The target is a glycosyltransferase 2-like domain-containing protein from Acinetobacter baumannii.

Target sequence: MFSVLSSIYHKEQPEHFNTCMESIWDNQTLKPTEIVLIEDGPLTPELDQVIAQWQKKLGNVLRVTKLEKNVGTGKAKNIGLQECNYDIVSIVDTDDIYVPERFENRLNFYNKILKFLLLEDKFLNLLRILEIR

Starting minibinder sequence: NLSPEQRRKKQAIQREMIQEMKEMVKKNGLKEERLEELEAIKKEVDEGGDLMEIFLKIIELFHVVQEEIDSQ

In silico complex, binder last:
Amino acid sequence: MFSVLSSIYHKEQPEHFNTCMESIWDNQTLKPTEIVLIEDGPLTPELDQVIAQWQKKLGNVLRVTKLEKNVGTGKAKNIGLQECNYDIVSIVDTDDIYVPERFENRLNFYNKILKFLLLEDKFLNLLRILEIR
Amino acid sequence: NLSPEQRRKKQAIQREMIQEMKEMVKKNGLKEERLEELEAIKKEVDEGGDLMEIFLKIIELFHVVQEEIDSQ
Repeated sequence: MFSVLSSIYHKEQPEHFNTCMESIWDNQTLKPTEIVLIEDGPLTPELDQVIAQWQKKLGNVLRVTKLEKNVGTGKAKNIGLQECNYDIVSIVDTDDIYVPERFENRLNFYNKILKFLLLEDKFLNLLRILEIR
Repeated sequence: NLSPEQRRKKQAIQREMIQEMKEMVKKNGLKEERLEELEAIKKEVDEGGDLMEIFLKIIELFHVVQEEIDSQ
């Protein structure tokens, strides 16, 4: 189970956003459990319309948070990280197109990295240190 | 200081990671050089090479393979 996180602001092209959403949902061999989208300030009516269409299609999977003003992609994504329900988060940009196996390949590989590291006592001690911080 | 059982389990994970990357390389038509690199790493695993050194090679190669797929 994992979250996808992205932010969007008023200069994004509606067609680019639509194509990105198709690439991270419809075309994926492994679909995200949730998609958290931060509206980084007010958007254009065209973007509002496309987002509303995706909310209708995806239901509770697509979770949208609207910021009152543009704060920049870094700060917007930091806010969005706090709203993700899962520990594994894939950050995507709305102007990119993602290959169909992206989430499946990365998640499978990440889970094997974790499994490998957890079999070693030194890594378990390092994990506890990181949790304290 | 790994037990023999822990070492065998880590080696099995490394073989699985290598095999999955071979499938990714073949499916996406990447360079045959990538398959040669993966087979060389598998040989290091089979010969009992250093677990952490091999692990880092696998991670580095995954990033290379994934970047090549993403750039298609």

All structures and effects on binding described here are predicted by computer, not measured in a laboratory.

## Step 1: N28H

The swap N28H, in the binder's first helix, is predicted to be harmless, and the starting design remains the running best. Asn28 has no consistent contact with the target, and the histidine only grazes target Glu101, probably too lightly to matter.

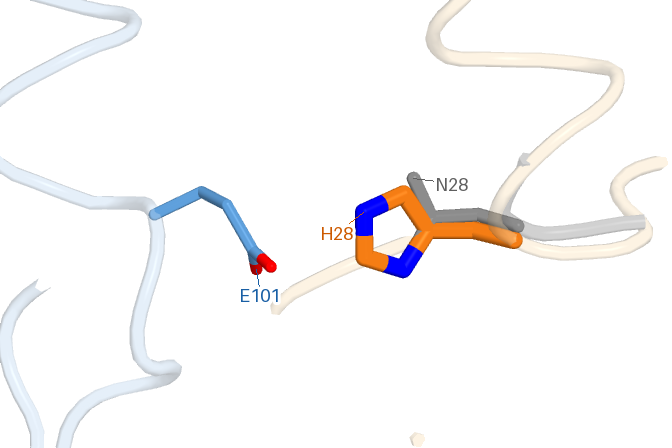
N28H near target Glu101, with the old side chain in gray, the new one in orange and the target residue in blue. Dashes in these pictures mark polar contacts in a single prediction; the text follows the consensus of the predictions, so the two can differ.

## Step 2: M17F and E20D

Together, M17F and E20D in helix 1 are predicted to be harmful, so the pair is dropped. Phe17 rests against target Phe109 and Lys112, as Met17 does. The shorter Asp20 keeps the salt bridge to Lys112 but gives up Glu20's packing there. Elsewhere, binder Lys10 loses its salt bridge to target Glu120, and binder Ile58 leaves target Phe109. A rigid ring in place of flexible methionine may shift the binder, though neither swap is tested alone.

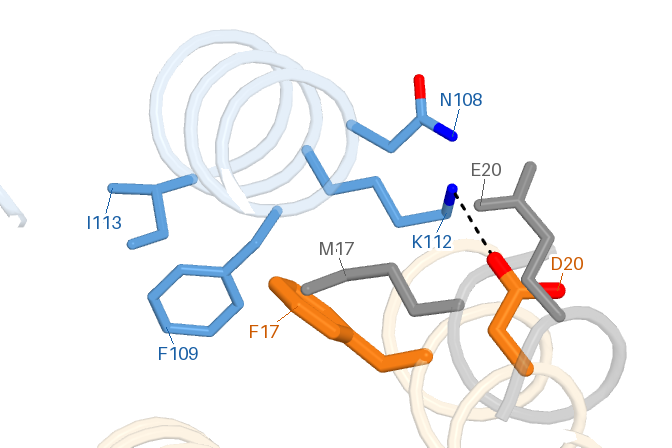
M17F and E20D with target Asn108, Phe109, Lys112 and Ile113.

## Step 3: M24E and F62V

This step combines M24E in helix 1 with F62V in helix 3, and is predicted to be very harmful. In the running best, Met24 lies against target Asn105, and Phe62 against target Arg106 and Phe109. The variant cannot be placed reliably on the target, so its contacts are unknown. Shrinking a large ring and charging a packing position could each be costly. Neither swap is kept.

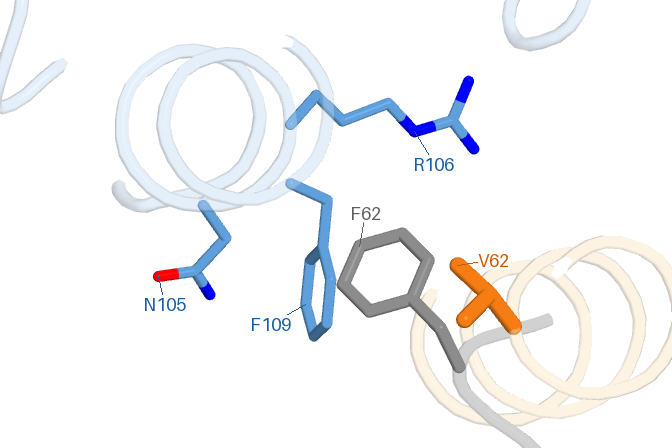
F62V with target Asn105, Arg106 and Phe109.

## Step 4: Q6M and M17W

Q6M and M17W, both in helix 1, are predicted to be harmful as a pair and are discarded. Binder Gln6 hydrogen-bonds to the backbone of target Leu119, a role methionine is ill suited to fill. Tryptophan may also be too bulky for Met17's place against target Phe109 and Lys112. Both ideas are tentative, since the modelled complex is too uncertain to read.

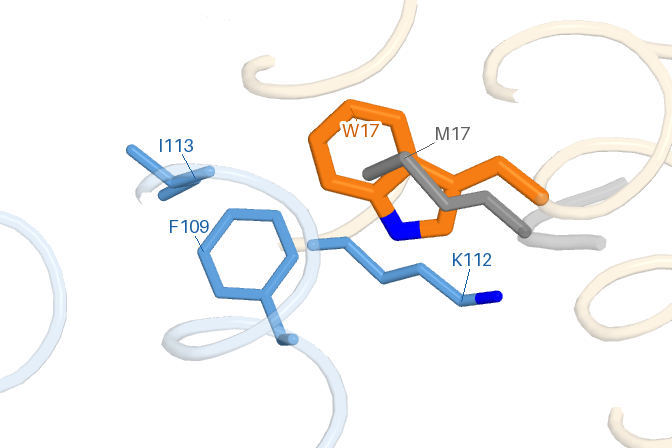
M17W beside target Phe109, Lys112 and Ile113.

## Step 5: I69V

Near the end of helix 3, I69V is predicted to be harmless but brings no gain, so Ile69 stays. Isoleucine sits against Val99 in a target loop, while valine, one carbon smaller, only just reaches it. This hydrophobic contact seems to contribute little.

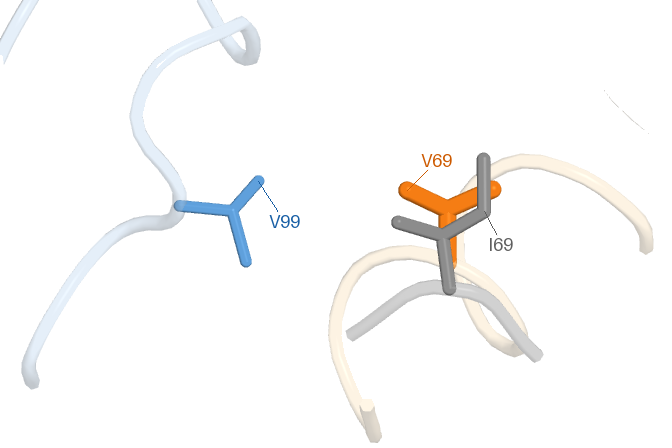
I69V next to target Val99.

## Step 6: M21W

The prediction for M21W, in helix 1, is that it is harmful, and Met21 is retained. Methionine only brushes target Phe109, whereas tryptophan presses against it. However, binder Glu16, Ile58 and Ile69 lose their packing with target Lys112, Phe109 and Val99, respectively. The large ring appears to win its own contact at the expense of the wider fit.

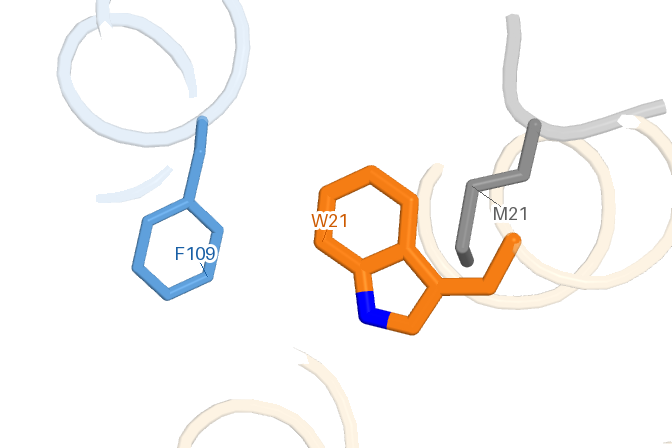
M21W next to target Phe109.

## Step 7: I13W and M24Q

Pairing I13W with M24Q in helix 1 is predicted to be very harmful, and the running best stands. Binder Ile13 nestles against target Lys115 and Phe116, and Met24 against target Asn105. No dependable binding arrangement emerges for the variant. Crowding by tryptophan is plausible, as is poorer packing by the more polar glutamine, but their effects cannot be separated.

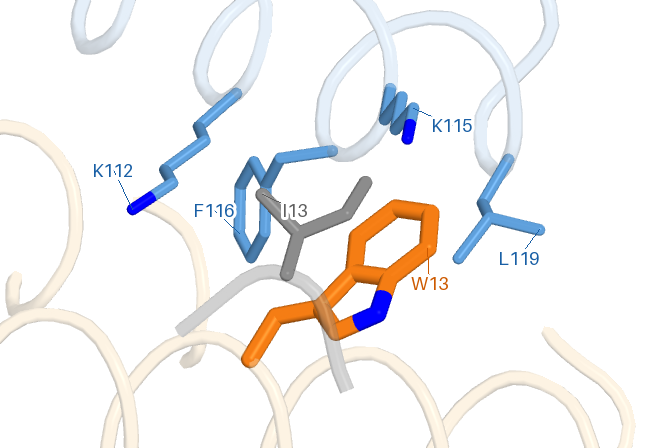
I13W among target Lys112, Lys115, Phe116 and Leu119.

## Step 8: L2V and E16K

L2V, in the binder's opening loop, and E16K, in helix 1, are jointly predicted to be harmful and are set aside. Leu2 skims target Leu119 and Glu120, while valine makes no lasting contact. Lys16 still lies against target Lys112, as Glu16 does, but now places like charges side by side. Binder Lys10 also loses its hydrogen bond to the backbone of target Phe116. Repulsion is a reasonable suspect, although L2V may contribute.

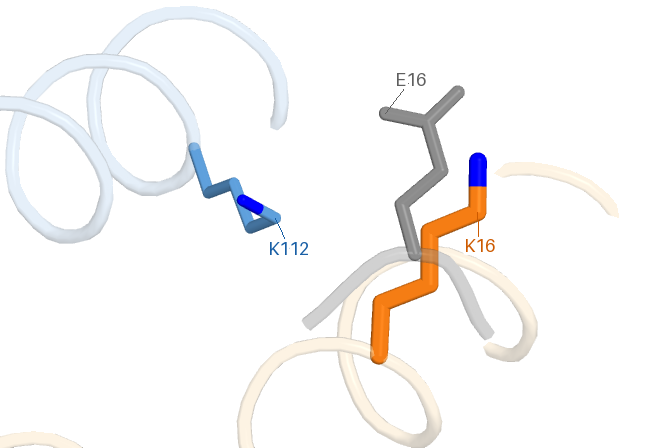
E16K beside target Lys112.

## Step 9: Q6T

Early in helix 1, Q6T is predicted to be helpful, and it enters the running best. Gln6's hydrogen bond to the backbone of target Leu119 gives way to packing between Thr6 and target Glu120. Meanwhile, binder Lys10 loses both its packing and its salt bridge with Glu120. Compact threonine may suit this edge of the site, but the contacts alone do not explain the gain.

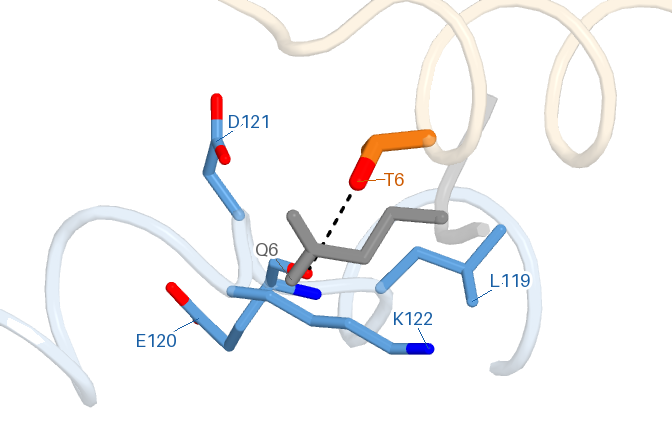
Q6T with target Leu119, Glu120, Asp121 and Lys122.

## Step 10: E5D

Next door in helix 1, E5D is predicted to be harmless, leaving the running best unchanged. Binder Glu5 forms a salt bridge with target Lys122 that the shorter aspartate does not maintain, while binder Thr6 gains packing against target Leu119. Either these changes offset each other or the salt bridge is worth little.

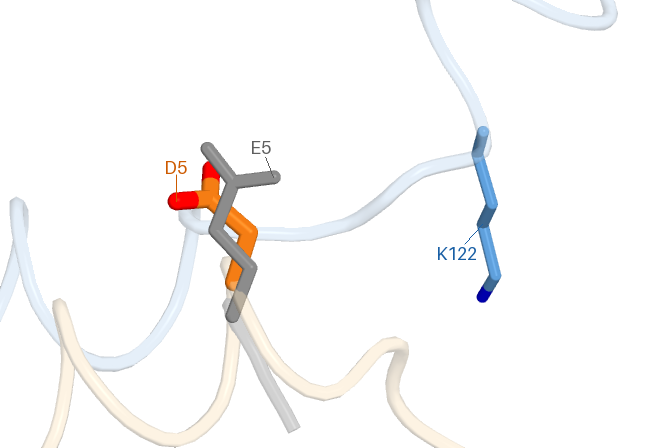
E5D near target Lys122.

## Step 11: K10L and I59T

With K10L in helix 1 and I59T in helix 3, the predicted effect is very harmful, and both are rejected. Leu10 keeps Lys10's packing against target Phe116 and Leu119 and adds Glu120, but cannot supply the hydrogen bond to Phe116's backbone. Ile59 fits against the target's hydrophobic Phe109 and Ile113, which the smaller, polar threonine scarcely reaches.

Binder Lys9 also leaves target Leu119, while binder His63 meets target Ile132. The new contacts apparently cannot repay the lost hydrogen bond and packing, though each swap's share is unknown.

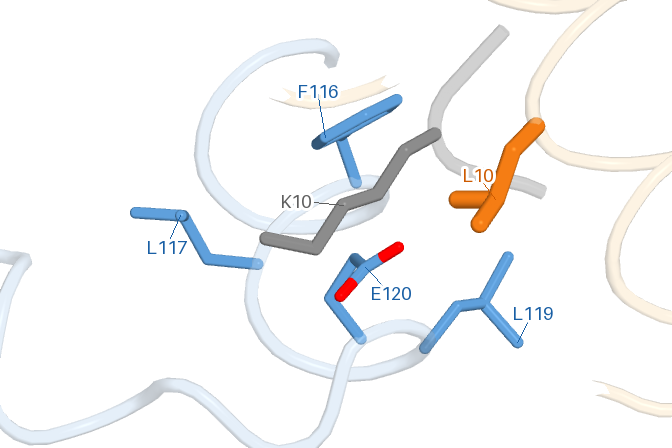
K10L with target Phe116, Leu117, Leu119 and Glu120.

## Step 12: F55L and Q66E

F55L and Q66E, both in helix 3, are predicted to be helpful together and are carried forward. Binder Phe55 contacts target Ile113, Phe116 and Leu117, of which leucine keeps only Phe116. Neutral Gln66 simply leans on target Arg106, whereas Glu66 forms salt bridges with target Arg102 and Arg106. Matching this positive patch with an acid is the more obvious explanation, but leucine may also fit more comfortably.

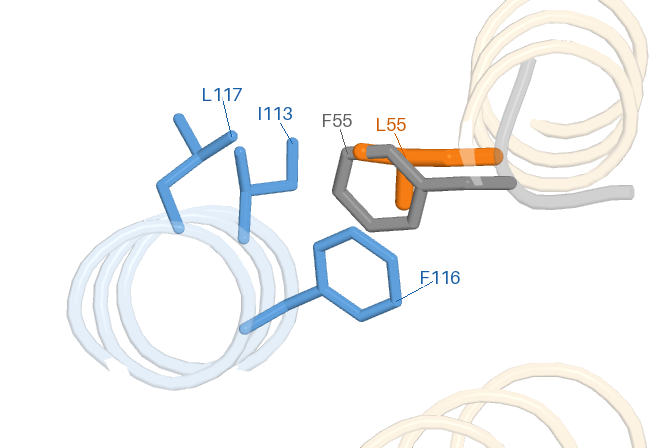
F55L with target Ile113, Phe116 and Leu117.

## Step 13: E20D and F62Y

Combining E20D in helix 1 with F62Y in helix 3 is predicted to be helpful, and both join the running best. Asp20 preserves the salt bridge to target Lys112, and binder Glu16 now forms one with that lysine too. Tyr62 keeps its ring against target Phe109 and trades Phe62's packing against target Arg106 for hydrogen bonds to the backbone of target Asn105 and Arg106.

E20D also appears in the harmful pair of step 2, which suggests that its partner swap or the surrounding sequence matters. Tyrosine's hydroxyl is a plausible source of the gain, but this step does not isolate it.

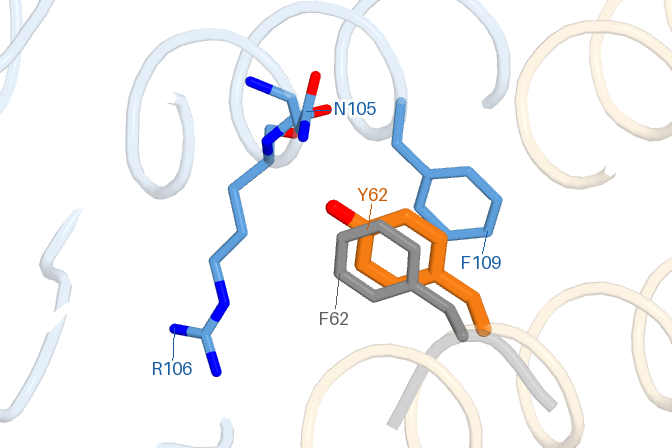
F62Y with target Asn105, Arg106 and Phe109.

## Step 14: L51P

In helix 3, L51P is predicted to be harmless, with no advantage that would displace the running best. Leu51 makes only glancing contact with target Phe116, and proline settles against it more fully. Proline can strain a helix, so that cost may cancel the closer contact, or the position may simply matter little.

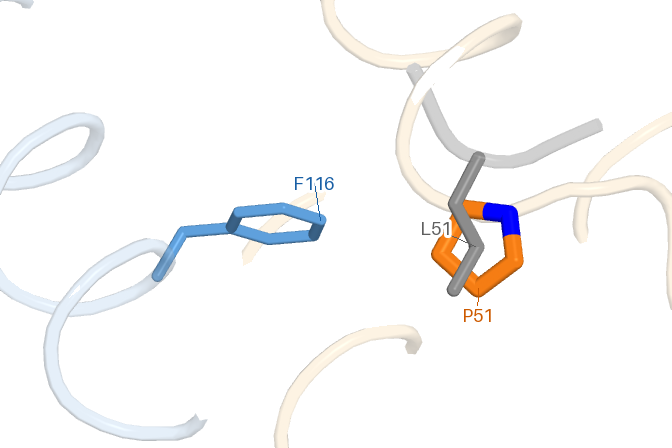
L51P next to target Phe116.

## Step 15: E16Q and E66Q

E16Q in helix 1 and E66Q in helix 3 make a pair predicted to be harmful, so both glutamates stay. Gln16 still touches target Lys112, and Gln66 target Arg102, but the salt bridges from these positions to Lys112, Arg102 and Arg106 disappear. Binder Tyr62 also loses its hydrogen bond to the backbone of target Asn105. Because glutamine is about the size of glutamate but neutral, the result points to the value of charge at one or both positions.

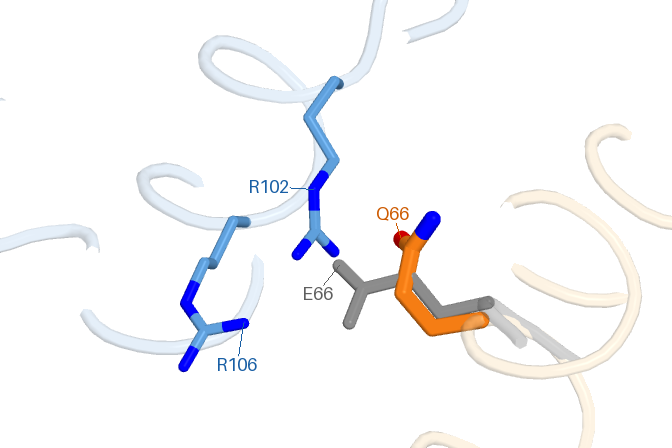
E66Q with target Arg102 and Arg106.

## Step 16: M24A

On its own, M24A in helix 1 is predicted to be harmful, and it is not adopted. Alanine loses Met24's contact with target Asn105, and binder Tyr62 loses its hydrogen bonds to the backbone of target Asn105 and Arg106. Methionine may therefore both fill space and help position the tyrosine. A packing role also fits the very harmful pairs that include M24E and M24Q.

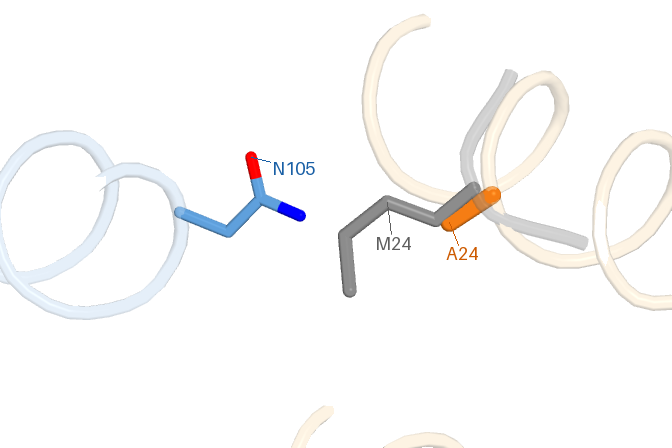
M24A beside target Asn105.

## The final design

The best design overall comes from step 13 and carries Q6T, E20D, F55L, F62Y and Q66E. Together these swaps are predicted to be very helpful relative to the start, and the interface is modelled with confidence.

Final sequence: NLSPETRRKKQAIQREMIQDMKEMVKKNGLKEERLEELEAIKKEVDEGGDLMEILLKIIELYHVVEEEIDSQ

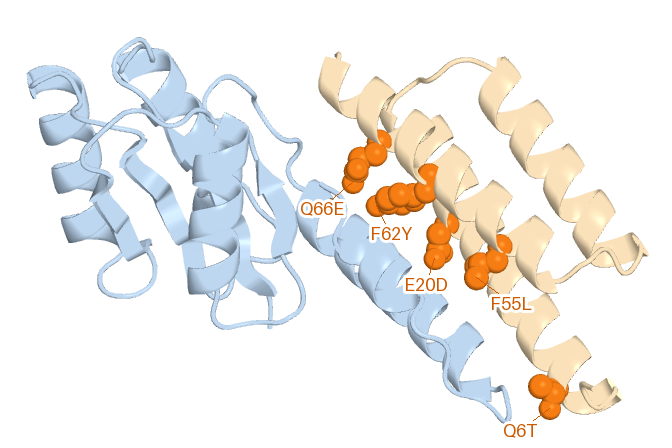
The whole final complex, with the target in pale blue, the binder in pale orange and the side chains that differ from the start as orange spheres.

## What this target wants from a binder

The predictions favor a hydrophobic center covering target Phe109, Ile113 and Phe116, supplied by medium-sized side chains at binder Ile13, Met17, Leu55, Ile58 and Ile59. At binder position 62 they favor designs with tyrosine, whose ring meets Phe109 while its hydroxyl reaches the target backbone. Binder Met24 appears to support that arrangement through its contact with target Asn105.

Around this center, the favored designs match the target's charges. Binder acids at 16 and 20 face target Lys112, those at 66 and 70 face the patch formed by target Arg102 and Arg106, and binder Lys27 pairs with target Glu101. At the other end of the site, they have a compact threonine at binder position 6 and retain Lys10 as a hydrogen-bond donor to the backbone of target Phe116. Binder positions 5, 28, 51 and 69 tolerate the swaps tried without benefiting.

The predictions argue most directly against tryptophan at binder position 21 and alanine at 24. With less certainty, because the swaps come in pairs, they also discourage large rings at 13 and 17, smaller side chains at 59 and 62, leucine at 10, and removing the negative charge at 16 or 66. A new contact is best judged alongside whatever it displaces elsewhere in the interface.